# Substitutions in an antibody Fv against ApaG

This site on ApaG from Parvibaculum lavamentivorans posed a mixed chemical problem. Several arginines, whose charged tips need water or polar partners, lay beside nonpolar valine and proline side chains and glycines that left the backbone exposed. A binder had to accommodate all of these on a surface of strands and loops.

Target sequence: MYSAMTRSINILVEPTYLEDQSEPDQDYYVWAYHVTIENKGPETVRLRARYWKITDATGHVHEVRGPGVVGEQPLLRPGEKFEYTSGTPLGAPSGIMFGNYEMETAEGEKFEVDIPAFSLDSPHAKRMLH

Starting Fv: VH: QVQLQESGPGLVKPSETLSLTCTVSGFTNSNNLYHWVRQAPGKGLEWLGVIDISGWTWYNTPFTSRLTISVDTSKNQFSLKLSSVTAADTAVYYCARSEGGGFAHWGQGTLVTVSS VL: EIVLTQSPDFQSVTPKEKVTITCRASQSVFPNLHWYQQKPDQSPKLLIKHASQLVSGIPSRFSGSGSGTDFTLTINSLEAEDAATYYCQQIMDSPWTFGQGTKLEIK

Computed backbone of the complex, before any changes:
Amino acid sequence: MYSAMTRSINILVEPTYLEDQSEPDQDYYVWAYHVTIENKGPETVRLRARYWKITDATGHVHEVRGPGVVGEQPLLRPGEKFEYTSGTPLGAPSGIMFGNYEMETAEGEKFEVDIPAFSLDSPHAKRMLH
Amino acid sequence: QVQLQESGPGLVKPSETLSLTCTVSGFTNSNNLYHWVRQAPGKGLEWLGVIDISGWTWYNTPFTSRLTISVDTSKNQFSLKLSSVTAADTAVYYCARSEGGGFAHWGQGTLVTVSS
Amino acid sequence: EIVLTQSPDFQSVTPKEKVTITCRASQSVFPNLHWYQQKPDQSPKLLIKHASQLVSGIPSRFSGSGSGTDFTLTINSLEAEDAATYYCQQIMDSPWTFGQGTKLEIK
């Protein structure tokens, strides 16, 4: 479980390696990540956009940008939360992800919320001996 | 029941601005997103961009210099303007509303031909 | 941008057969993939959202599956009314893109 808080918006991330969807013999490794976004502050905010940076153990980088998450722009009143699951493949048995969400207050103020950096670990990563 | 309907000129001259309006049966939920999608004759679908009732927009990258999407909630409309058109912009233009990411509601489409 | 490649481009099918259409993404879109049906001179119709969620009102003979970059739309026991062009769509990375389409015709 990884977490970060920005302006009382808590981001929790739970990565899980998907053995049944991975093909290690073909350098194809898949994770799911479950995200919980909780508004612990006094302001109502809307998630507008997301950014992800994914780096594998060989240094290969992917970036993802887009409006919303899973096709939604959740509005979070104080105490509310939104959860979703998404996934990412790597060409290596391990890597790291991080990013941010762009939020907007009811008054139109925009700010970024940090997504905690988290590791993408698999049973195959131990061959790299760090 | 949600209804969307495209309207605007069917013929536009090259280098001019293509202008379309989508009339929506109502802006009832501030979570809804509204899209423009086009389909050249005999070709596949191409997403152009999105707007919500607050006027927040996100454009498909190749169109960012030519495309403007706007909303007028008092008229239950959102609009597309595509400047400097060429024959490559000839297509059926659809407006659509998404719910949870799926484009569940579509207008009937309107053909726009770019020709002298 | 993410390219979605569908297979086949065209398939001639017989009613009551099982039909599969594939969509391969140039990078991961799991689970942010939708399926649409488009009949001639009609707007697209949403069938499946998020890879496998059947939309309310869509016949249960339609199903979707997939992981990572490989996705499948299945029609169990094809009906004549299912003759159409089918598109996959990804909403993972901007710009949002569609596959090139798969046309099904009745023999």
């Amino acid at each position: 479980m990884y977490s970060a808080m920005t302006r009382s918006i808590n981001i929790l991330v739970e990565p899980t390696y998907l053995e049944d969807q991975s093909e290690p013999d073909q350098d194809y490794y898949v994770w799911a990540y479950h995200v919980t976004i909780e508004n612990k502050g006094p302001e109502t905010v809307r998630l507008r956009a997301r950014y992800w940076k994914i780096t594998d153990a060989t240094g290969h980088v992917h970036e993802v940008r887009g409006p919303g998450v899973v096709g939604e722009q959740p509005l979070l009143r104080p105490g509310e939360k939104f959860e979703y699951t998404s996934g990412t493949p790597l060409g290596a048995p391990s890597g790291i992800m991080f990013g941010n969400y762009e939020m907007e207050t009811a008054e139109g103020e925009k700010f970024e919320v940090d997504i905690p950096a988290f590791s993408l670990d698999s049973p195959h990563a131990k061959r790299m001996l760090h | 029941q949600v209804q969307l309907q495209e309207s605007g000129p069917g013929l536009v001259k090259p280098s001019e601005t293509l202008s379309l309006t989508c009339t929506v049966s109502g802006f009832t939920n501030s979570n809804n997103l509204y899209h423009w999608v086009r389909q050249a004759p005999g070709k596949g679908l191409e997403w152009l961009g999105v707007i919500d009732i607050s006027g927040w927009t996100w454009y498909n990258t190749p169109f960012t210099s030519r495309l403007t999407i706007s909303v007028d909630t008092s008229k239950n409309q959102f609009s597309l303007k595509l400047s400097s058109v060429t024959a490559a912009d000839t297509a059926v233009y659809y407006c659509a509303r998404s719910e949870g990411g799926g484009f569940a509601h579509w207008g009937q489409g309107t053909l726009v031909t770019v020709s002298s | 941008e993410i390219v979605l490649t569908q297979s086949p481009d065209f398939q001639s099918v017989t009613p009551k057969e099982k039909v599969t259409i594939t969509c391969r993404a140039s990078q991961s879109v799991f689970p942010n993939l939708h399926w649409y049906q488009q009949k001639p001179d009609q707007s697209p119709k949403l069938l499946i959202k998020h890879a496998s969620q059947l939309v309310s009102g869509i016949p249960s003979r339609f199903s979707g599956s997939g992981s990572g970059t490989d996705f499948t739309l299945t029609i169990n026991s094809l009906e004549a009314e299912d003759a159409a062009t089918y598109y996959c769509q990804q909403i993972m990375d901007s710009p949002w893109t569609f596959g090139q389409g798969t046309k099904l015709e009745i023999k």

Residues are numbered sequentially along each chain, not by an antibody numbering scheme. All structures and binding changes were computed predictions, not laboratory measurements. In each round, a script made substitutions in the reference, meaning the best design up to that point.

## Round 1: heavy-chain W58F

W58F replaced heavy-chain Trp58, which rested against target Ala49, Gly66 and Pro67. What it produced was far weaker predicted binding, and the substitution was dropped. The Fv could no longer be placed reliably on the target. Phenylalanine may have been too small to cover this shallow patch as the broad indole ring had.

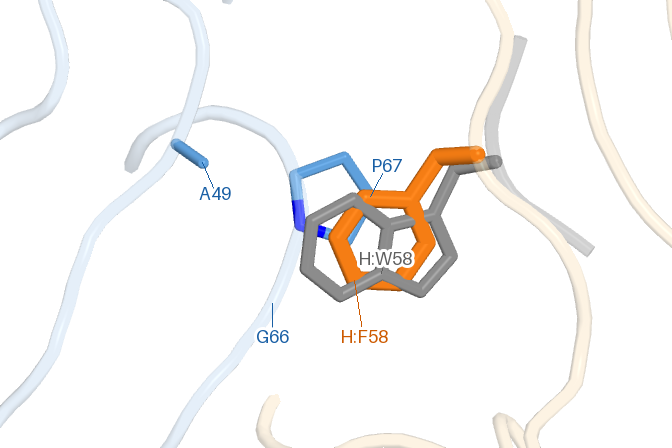
Heavy-chain W58F, with the old side chain in gray, the new one in orange, and target Ala49, Gly66 and Pro67 in blue. Here and below, any dashes link polar atoms that lie close in one sampled model; the description keeps to bonds found in a majority of the models.

## Round 2: light-chain S28W

Light-chain Ser28 lay against target Pro89. With S28W, affinity was expected to stay about level, so serine remained. The tryptophan reached target Leu18, Gln21, Val30 and Gly87, but nearby light-chain contacts with target Ser86 disappeared. The gains and losses may have cancelled.

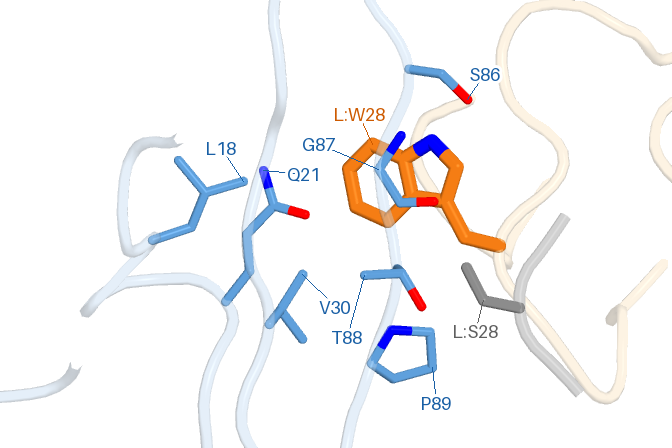
Light-chain S28W among target Leu18, Gln21, Val30, Gly87 and Pro89.

## Round 3: heavy-chain G101Q

G101Q added a side chain at heavy-chain Gly101, whose backbone was hydrogen-bonded to that of target Gly71. With it in place, the target was predicted to be engaged far worse than by the reference, which was retained. No dependable arrangement of the complex emerged. Glycine's small size or backbone freedom probably let the loops approach closely.

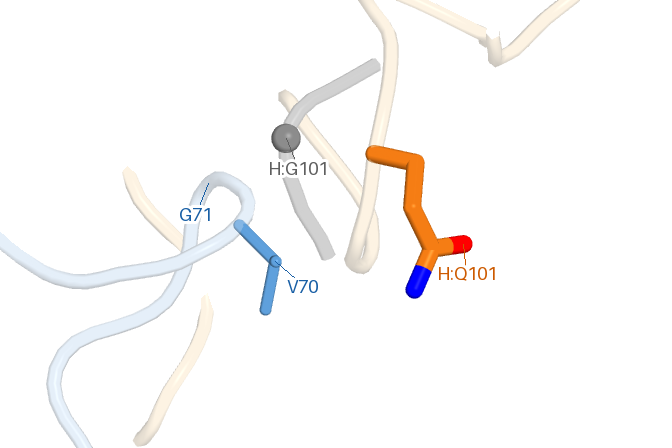
Heavy-chain G101Q beside target Val70 and Gly71.

## Round 4: heavy-chain W56Y and light-chain F30W

Heavy-chain Trp56 contacted target Arg48, Pro67 and Gln73, while the backbone of light-chain Phe30 hydrogen-bonded to target Ser86 and Gly87. Together, W56Y and F30W compromised predicted affinity, and the pair was discarded.

Tyr56 gave up target Pro67, touched target Lys110 and hydrogen-bonded to target Glu102. Trp30 lay against target Ser86 and Gly87 without the earlier hydrogen bonds, and the Fv also lost bonds to the backbone of target Val70 and Gly71. Neither substitution could be blamed alone.

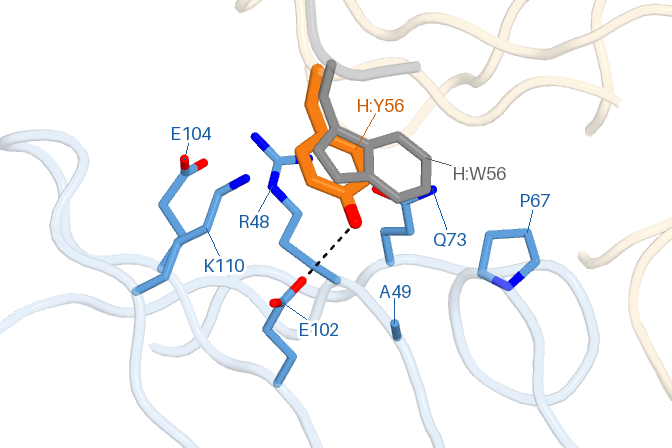
Heavy-chain W56Y with target Arg48, Pro67, Gln73, Glu102 and Lys110.

## Round 5: heavy-chain W56H

W56H put histidine where heavy-chain Trp56 met target Arg48, Pro67 and Gln73. What this produced was much weaker modelled binding, leaving the reference unchanged. The Fv shifted, and His56 hydrogen-bonded to target Lys110 instead. The salt bridge from heavy-chain Asp52 to target Arg48 also broke, suggesting that a small, polar ring could not hold this region in position.

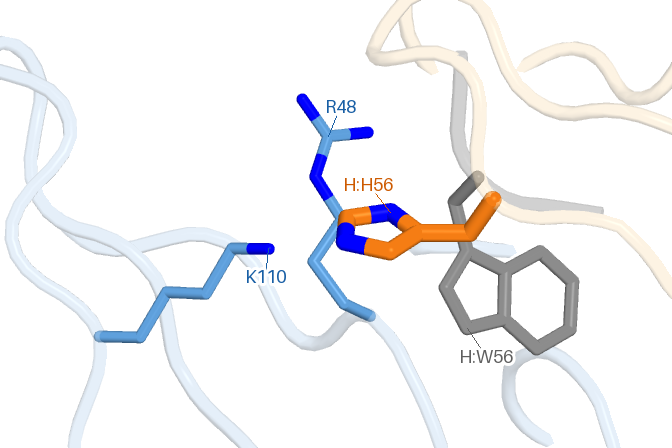
Heavy-chain W56H near target Arg48 and Lys110, with the old binder overlaid on the new pose.

## Round 6: light-chain P31T and S94D

Light-chain Pro31 touched target Ser86, and light-chain Ser94 paired backbone to backbone with target Arg65. With P31T and S94D, affinity was expected to increase, and this design became the reference.

Thr31 made no lasting target contact, Asp94 kept the backbone pairing, and light-chain hydrogen bonds to target Ser86 and Val70 were lost. The contacts did not explain the gain, and this round alone could not apportion it.

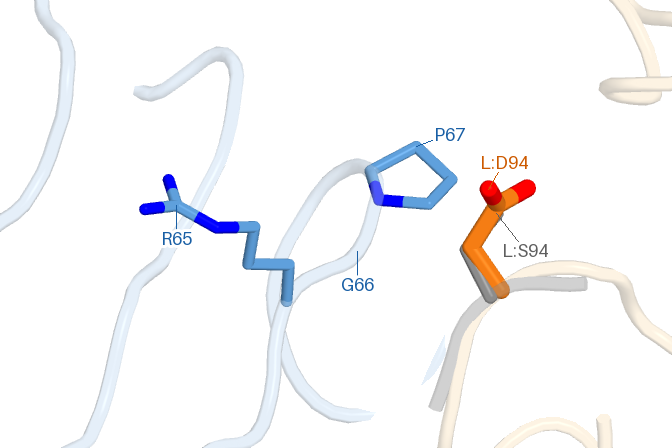
Light-chain S94D alongside target Arg65, Gly66 and Pro67.

## Round 7: heavy-chain D52Q

D52Q removed the charge of heavy-chain Asp52, the salt-bridge partner of target Arg48. With glutamine in place, modelled engagement was worse than for the reference, so aspartate stayed. Gln52 hydrogen-bonded to target Arg48 and touched target Arg46, but a neutral amide was probably a poorer match than a carboxylate for these positive side chains.

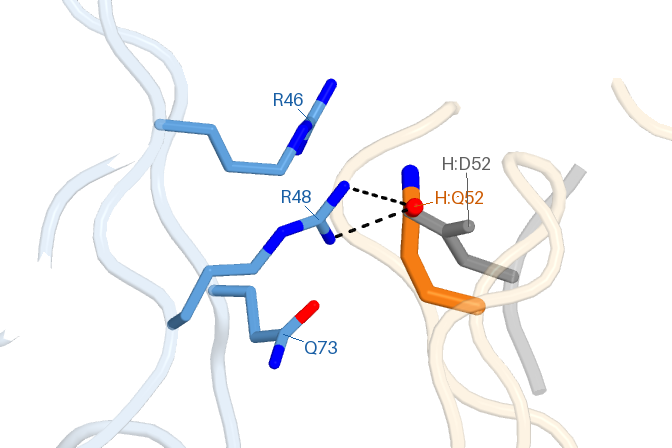
Heavy-chain D52Q near target Arg46, Arg48 and Gln73.

## Round 8: light-chain D94S

D94S returned light-chain Asp94, which paired with the backbone of target Arg65, to serine. The substitution boosted predicted affinity and was carried forward. Ser94 made the same backbone bond, so the contacts left the preference unexplained.

The reference now differed from the start only by light-chain P31T, isolating that substitution as beneficial. Removing proline's constraint may have helped the loop settle against the target.

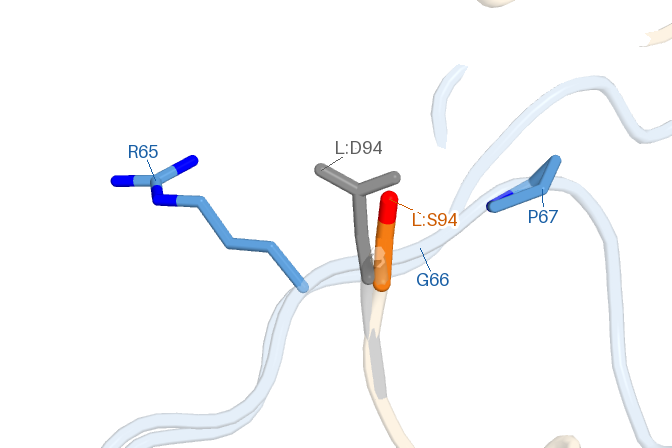
Light-chain D94S alongside target Arg65, Gly66 and Pro67.

## Round 9: heavy-chain D52Q and light-chain M92Q

Heavy-chain Asp52 formed its salt bridge with target Arg48, and the backbone of light-chain Met92 hydrogen-bonded to target Arg50. What D52Q and M92Q produced together was far weaker predicted binding, and neither was kept.

Gln92 preserved the backbone bond and added hydrogen bonds to target Ser86 and Gly87, while Gln52 met target Arg48 without a complementary charge. The added bonds evidently did not compensate, although the effect of M92Q alone remained unknown.

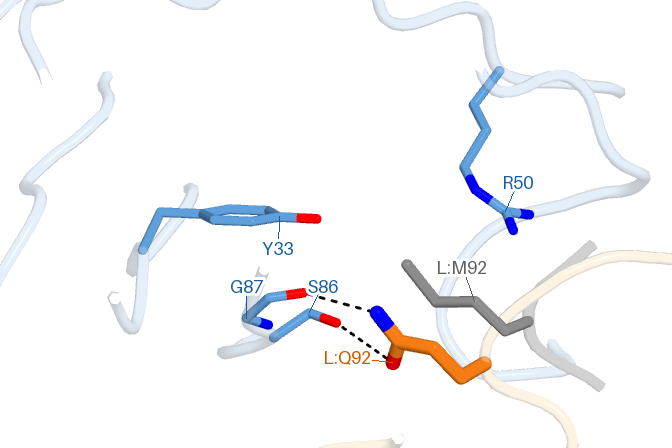
Light-chain M92Q among target Tyr33, Arg50, Ser86 and Gly87.

## Round 10: light-chain F30W

In the reference, light-chain Phe30 now lay against target Ser86 and Gly87. With F30W, affinity was expected to rise, and the substitution was adopted. Trp30 kept those contacts and extended to target Leu18 and Ala32, probably burying more nonpolar surface. Unlike in round 4, it was accompanied by light-chain Thr31 and heavy-chain Trp56.

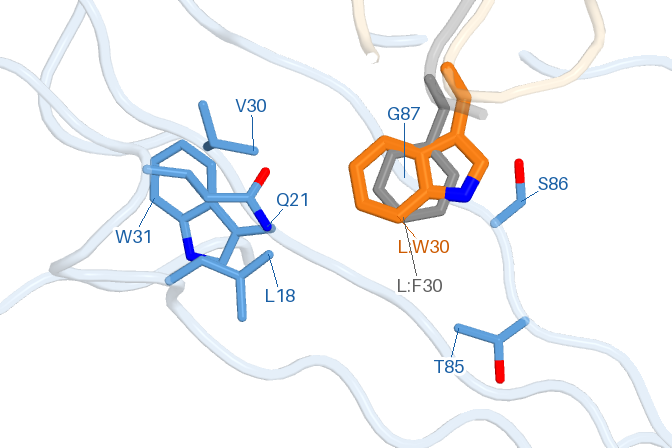
Light-chain F30W with target Leu18, Gln21, Ser86 and Gly87.

## Round 11: heavy-chain W56Y

W56Y again replaced heavy-chain Trp56 over target Arg48, Pro67 and Gln73. With it in place, the target was predicted to be engaged about as well as by the reference, which stood.

Tyr56 still covered target Arg48 and Gln73, and exchanged target Pro67 for contact with Lys110 and a hydrogen bond to Glu102. Heavy-chain Gly101 lost its backbone bond without evident net cost. Tyrosine thus seemed an adequate aromatic here, and the decline in round 4 may have depended on the background, which then included light-chain Pro31.

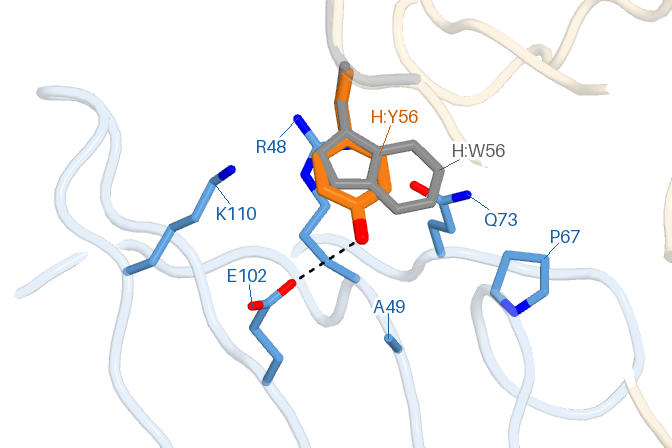
Heavy-chain W56Y among target Arg48, Pro67, Gln73, Glu102 and Lys110.

## Round 12: light-chain W30F and D93E

Light-chain Trp30 covered target Leu18, Ala32, Ser86 and Gly87, while light-chain Asp93 touched target Val64 and hydrogen-bonded to the backbone of target Arg65. W30F with D93E left predicted affinity about unchanged, and the reference was kept.

Phe30 lost target Leu18 but gained target Thr85. Glu93 stayed against target Val64 and moved its hydrogen bond to target His62. Glutamate may have offset the smaller ring, but it was not tested alone.

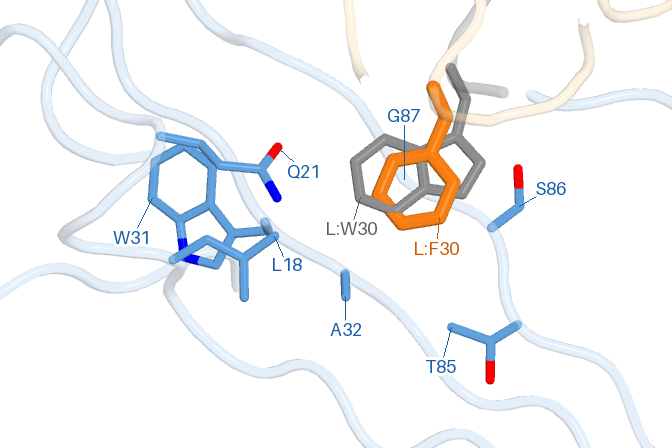
Light-chain W30F near target Leu18, Ala32, Thr85, Ser86 and Gly87.

## Round 13: heavy-chain S30Q and light-chain W30S

Heavy-chain Ser30 hydrogen-bonded to target Arg46, and light-chain Trp30 spanned target Leu18, Ala32, Ser86 and Gly87. What S30Q and W30S produced was far weaker computed binding, and both were rejected. The complex was too uncertain for contacts to be read. Loss of the aromatic surface was a plausible cause, though the longer heavy-chain side chain could also have contributed.

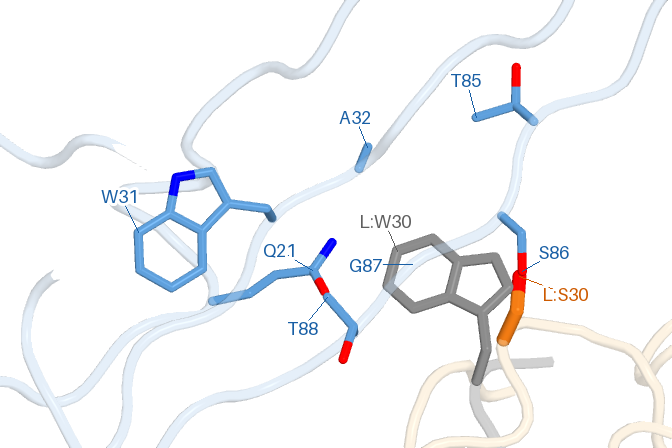
Light-chain W30S with target Ala32, Thr85, Ser86 and Gly87.

## Round 14: light-chain I91L and D93W

Light-chain Ile91 only grazed target Arg50, Val70 and Gly71, and light-chain Asp93 met target Val64 and the backbone of target Arg65. With I91L and D93W, affinity was expected to fall sharply, so the reference stood. No reliable binding mode was found. Altered branching at position 91, a bulky ring replacing the carboxylate at 93, or both may have disturbed the loop.

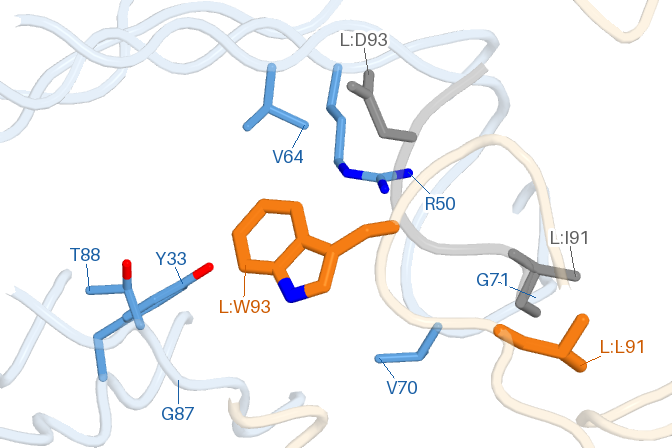
Light-chain I91L and D93W among target Arg50, Val64, Val70 and Gly71.

## Round 15: heavy-chain G100Q

Heavy-chain Gly100 made only glancing contact with target Val70, Gly71 and Glu72. With G100Q in place, modelled engagement roughly matched that of the reference, and glycine was retained. Gln100 lay against target Glu72. This position apparently had room for a side chain that neighbouring position 101 could not accept, though filling it brought no clear benefit.

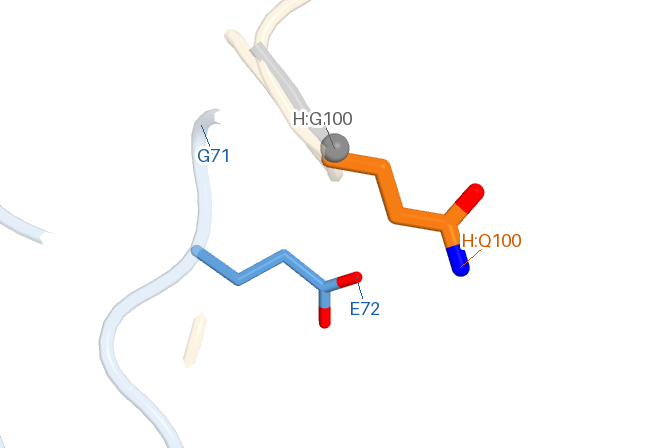
Heavy-chain G100Q beside target Gly71 and Glu72.

## Round 16: light-chain I91W

I91W enlarged light-chain Ile91, which sat just within reach of target Arg50, Val70 and Gly71. The substitution severely compromised predicted affinity and was dropped. The Fv could not be positioned with confidence. Sparse target contact need not mean spare room, and the indole may have crowded the target or the antibody's own loops.

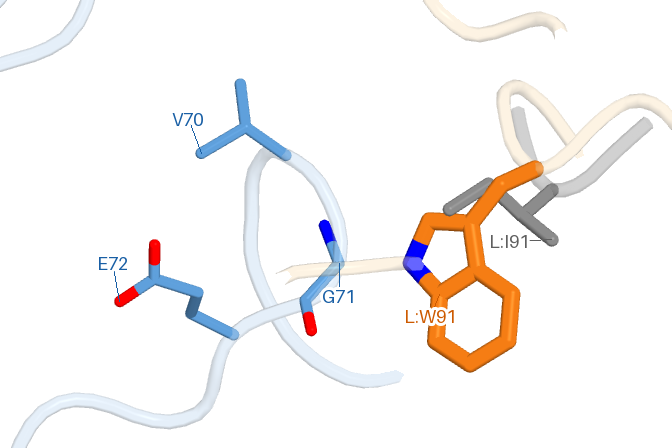
Light-chain I91W near target Val70, Gly71 and Glu72.

## Round 17: light-chain D93Y

D93Y replaced light-chain Asp93, which touched target Val64 and bonded to the backbone of target Arg65. What it produced was much weaker predicted binding, and aspartate stayed.

Tyr93 contacted target Val64 and hydrogen-bonded to target His62. However, light-chain positions 93 and 94 both lost their bonds to target Arg65, as did heavy-chain Gly101 to target Gly71. The ring probably pushed the light-chain loop away from the target strand.

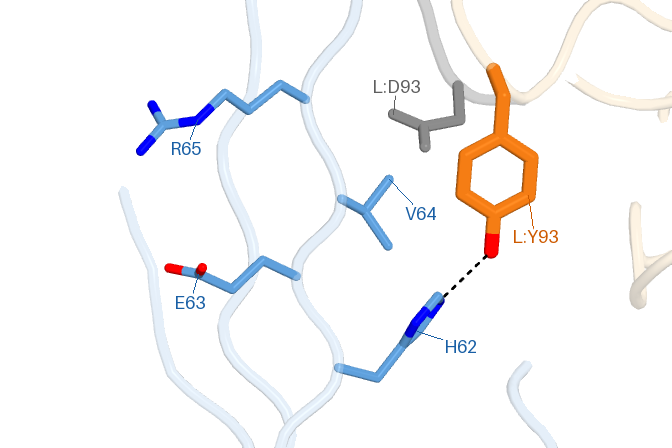
Light-chain D93Y along target His62, Glu63, Val64 and Arg65.

## The final design: light-chain P31T and F30W

The best design was the reference established in round 10, carrying light-chain P31T and F30W with an unchanged heavy chain. Its interface was confidently modelled, and its predicted binding was far better than that of the starting Fv.

Final Fv: VH: QVQLQESGPGLVKPSETLSLTCTVSGFTNSNNLYHWVRQAPGKGLEWLGVIDISGWTWYNTPFTSRLTISVDTSKNQFSLKLSSVTAADTAVYYCARSEGGGFAHWGQGTLVTVSS VL: EIVLTQSPDFQSVTPKEKVTITCRASQSVWTNLHWYQQKPDQSPKLLIKHASQLVSGIPSRFSGSGSGTDFTLTINSLEAEDAATYYCQQIMDSPWTFGQGTKLEIK

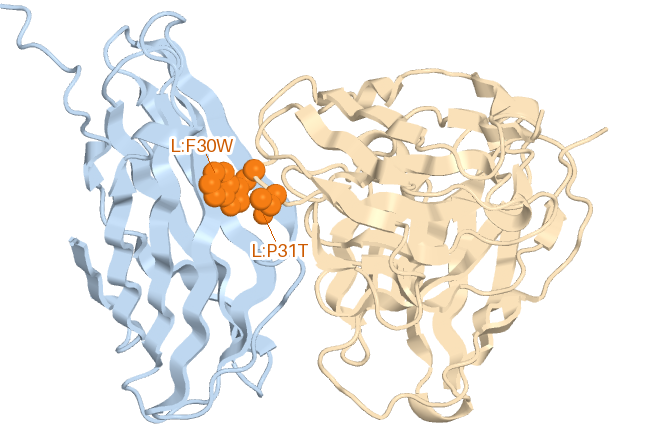
The whole final complex, with the target in pale blue, the binder in pale orange, and the side chains introduced by light-chain P31T and F30W as orange spheres.

## What the predictions favored

On the heavy chain, the predictions favored tryptophan at 58 over target Ala49, Gly66 and Pro67, a carboxylate at 52 facing target Arg48, and tryptophan or tyrosine at 56 against that same arginine. Tyrosine was tolerated only in the later background. Glycine was preferred at 101, next to target Gly71.

On the light chain, they favored a large aromatic at 30, preferably tryptophan reaching from target Ser86 and Gly87 to Leu18, and threonine over proline at 31. Along the target strand bearing Val64 and Arg65, they favored an acidic side chain at light-chain 93 and serine over aspartate at 94.

The predictions argued against neutralizing heavy-chain 52, placing histidine at heavy-chain 56 or phenylalanine at 58, and adding bulk at heavy-chain 101 or large rings at light-chain 91 and 93. Larger side chains at light-chain 28 and heavy-chain 100 were tolerated, but their extra contacts did not improve predicted binding.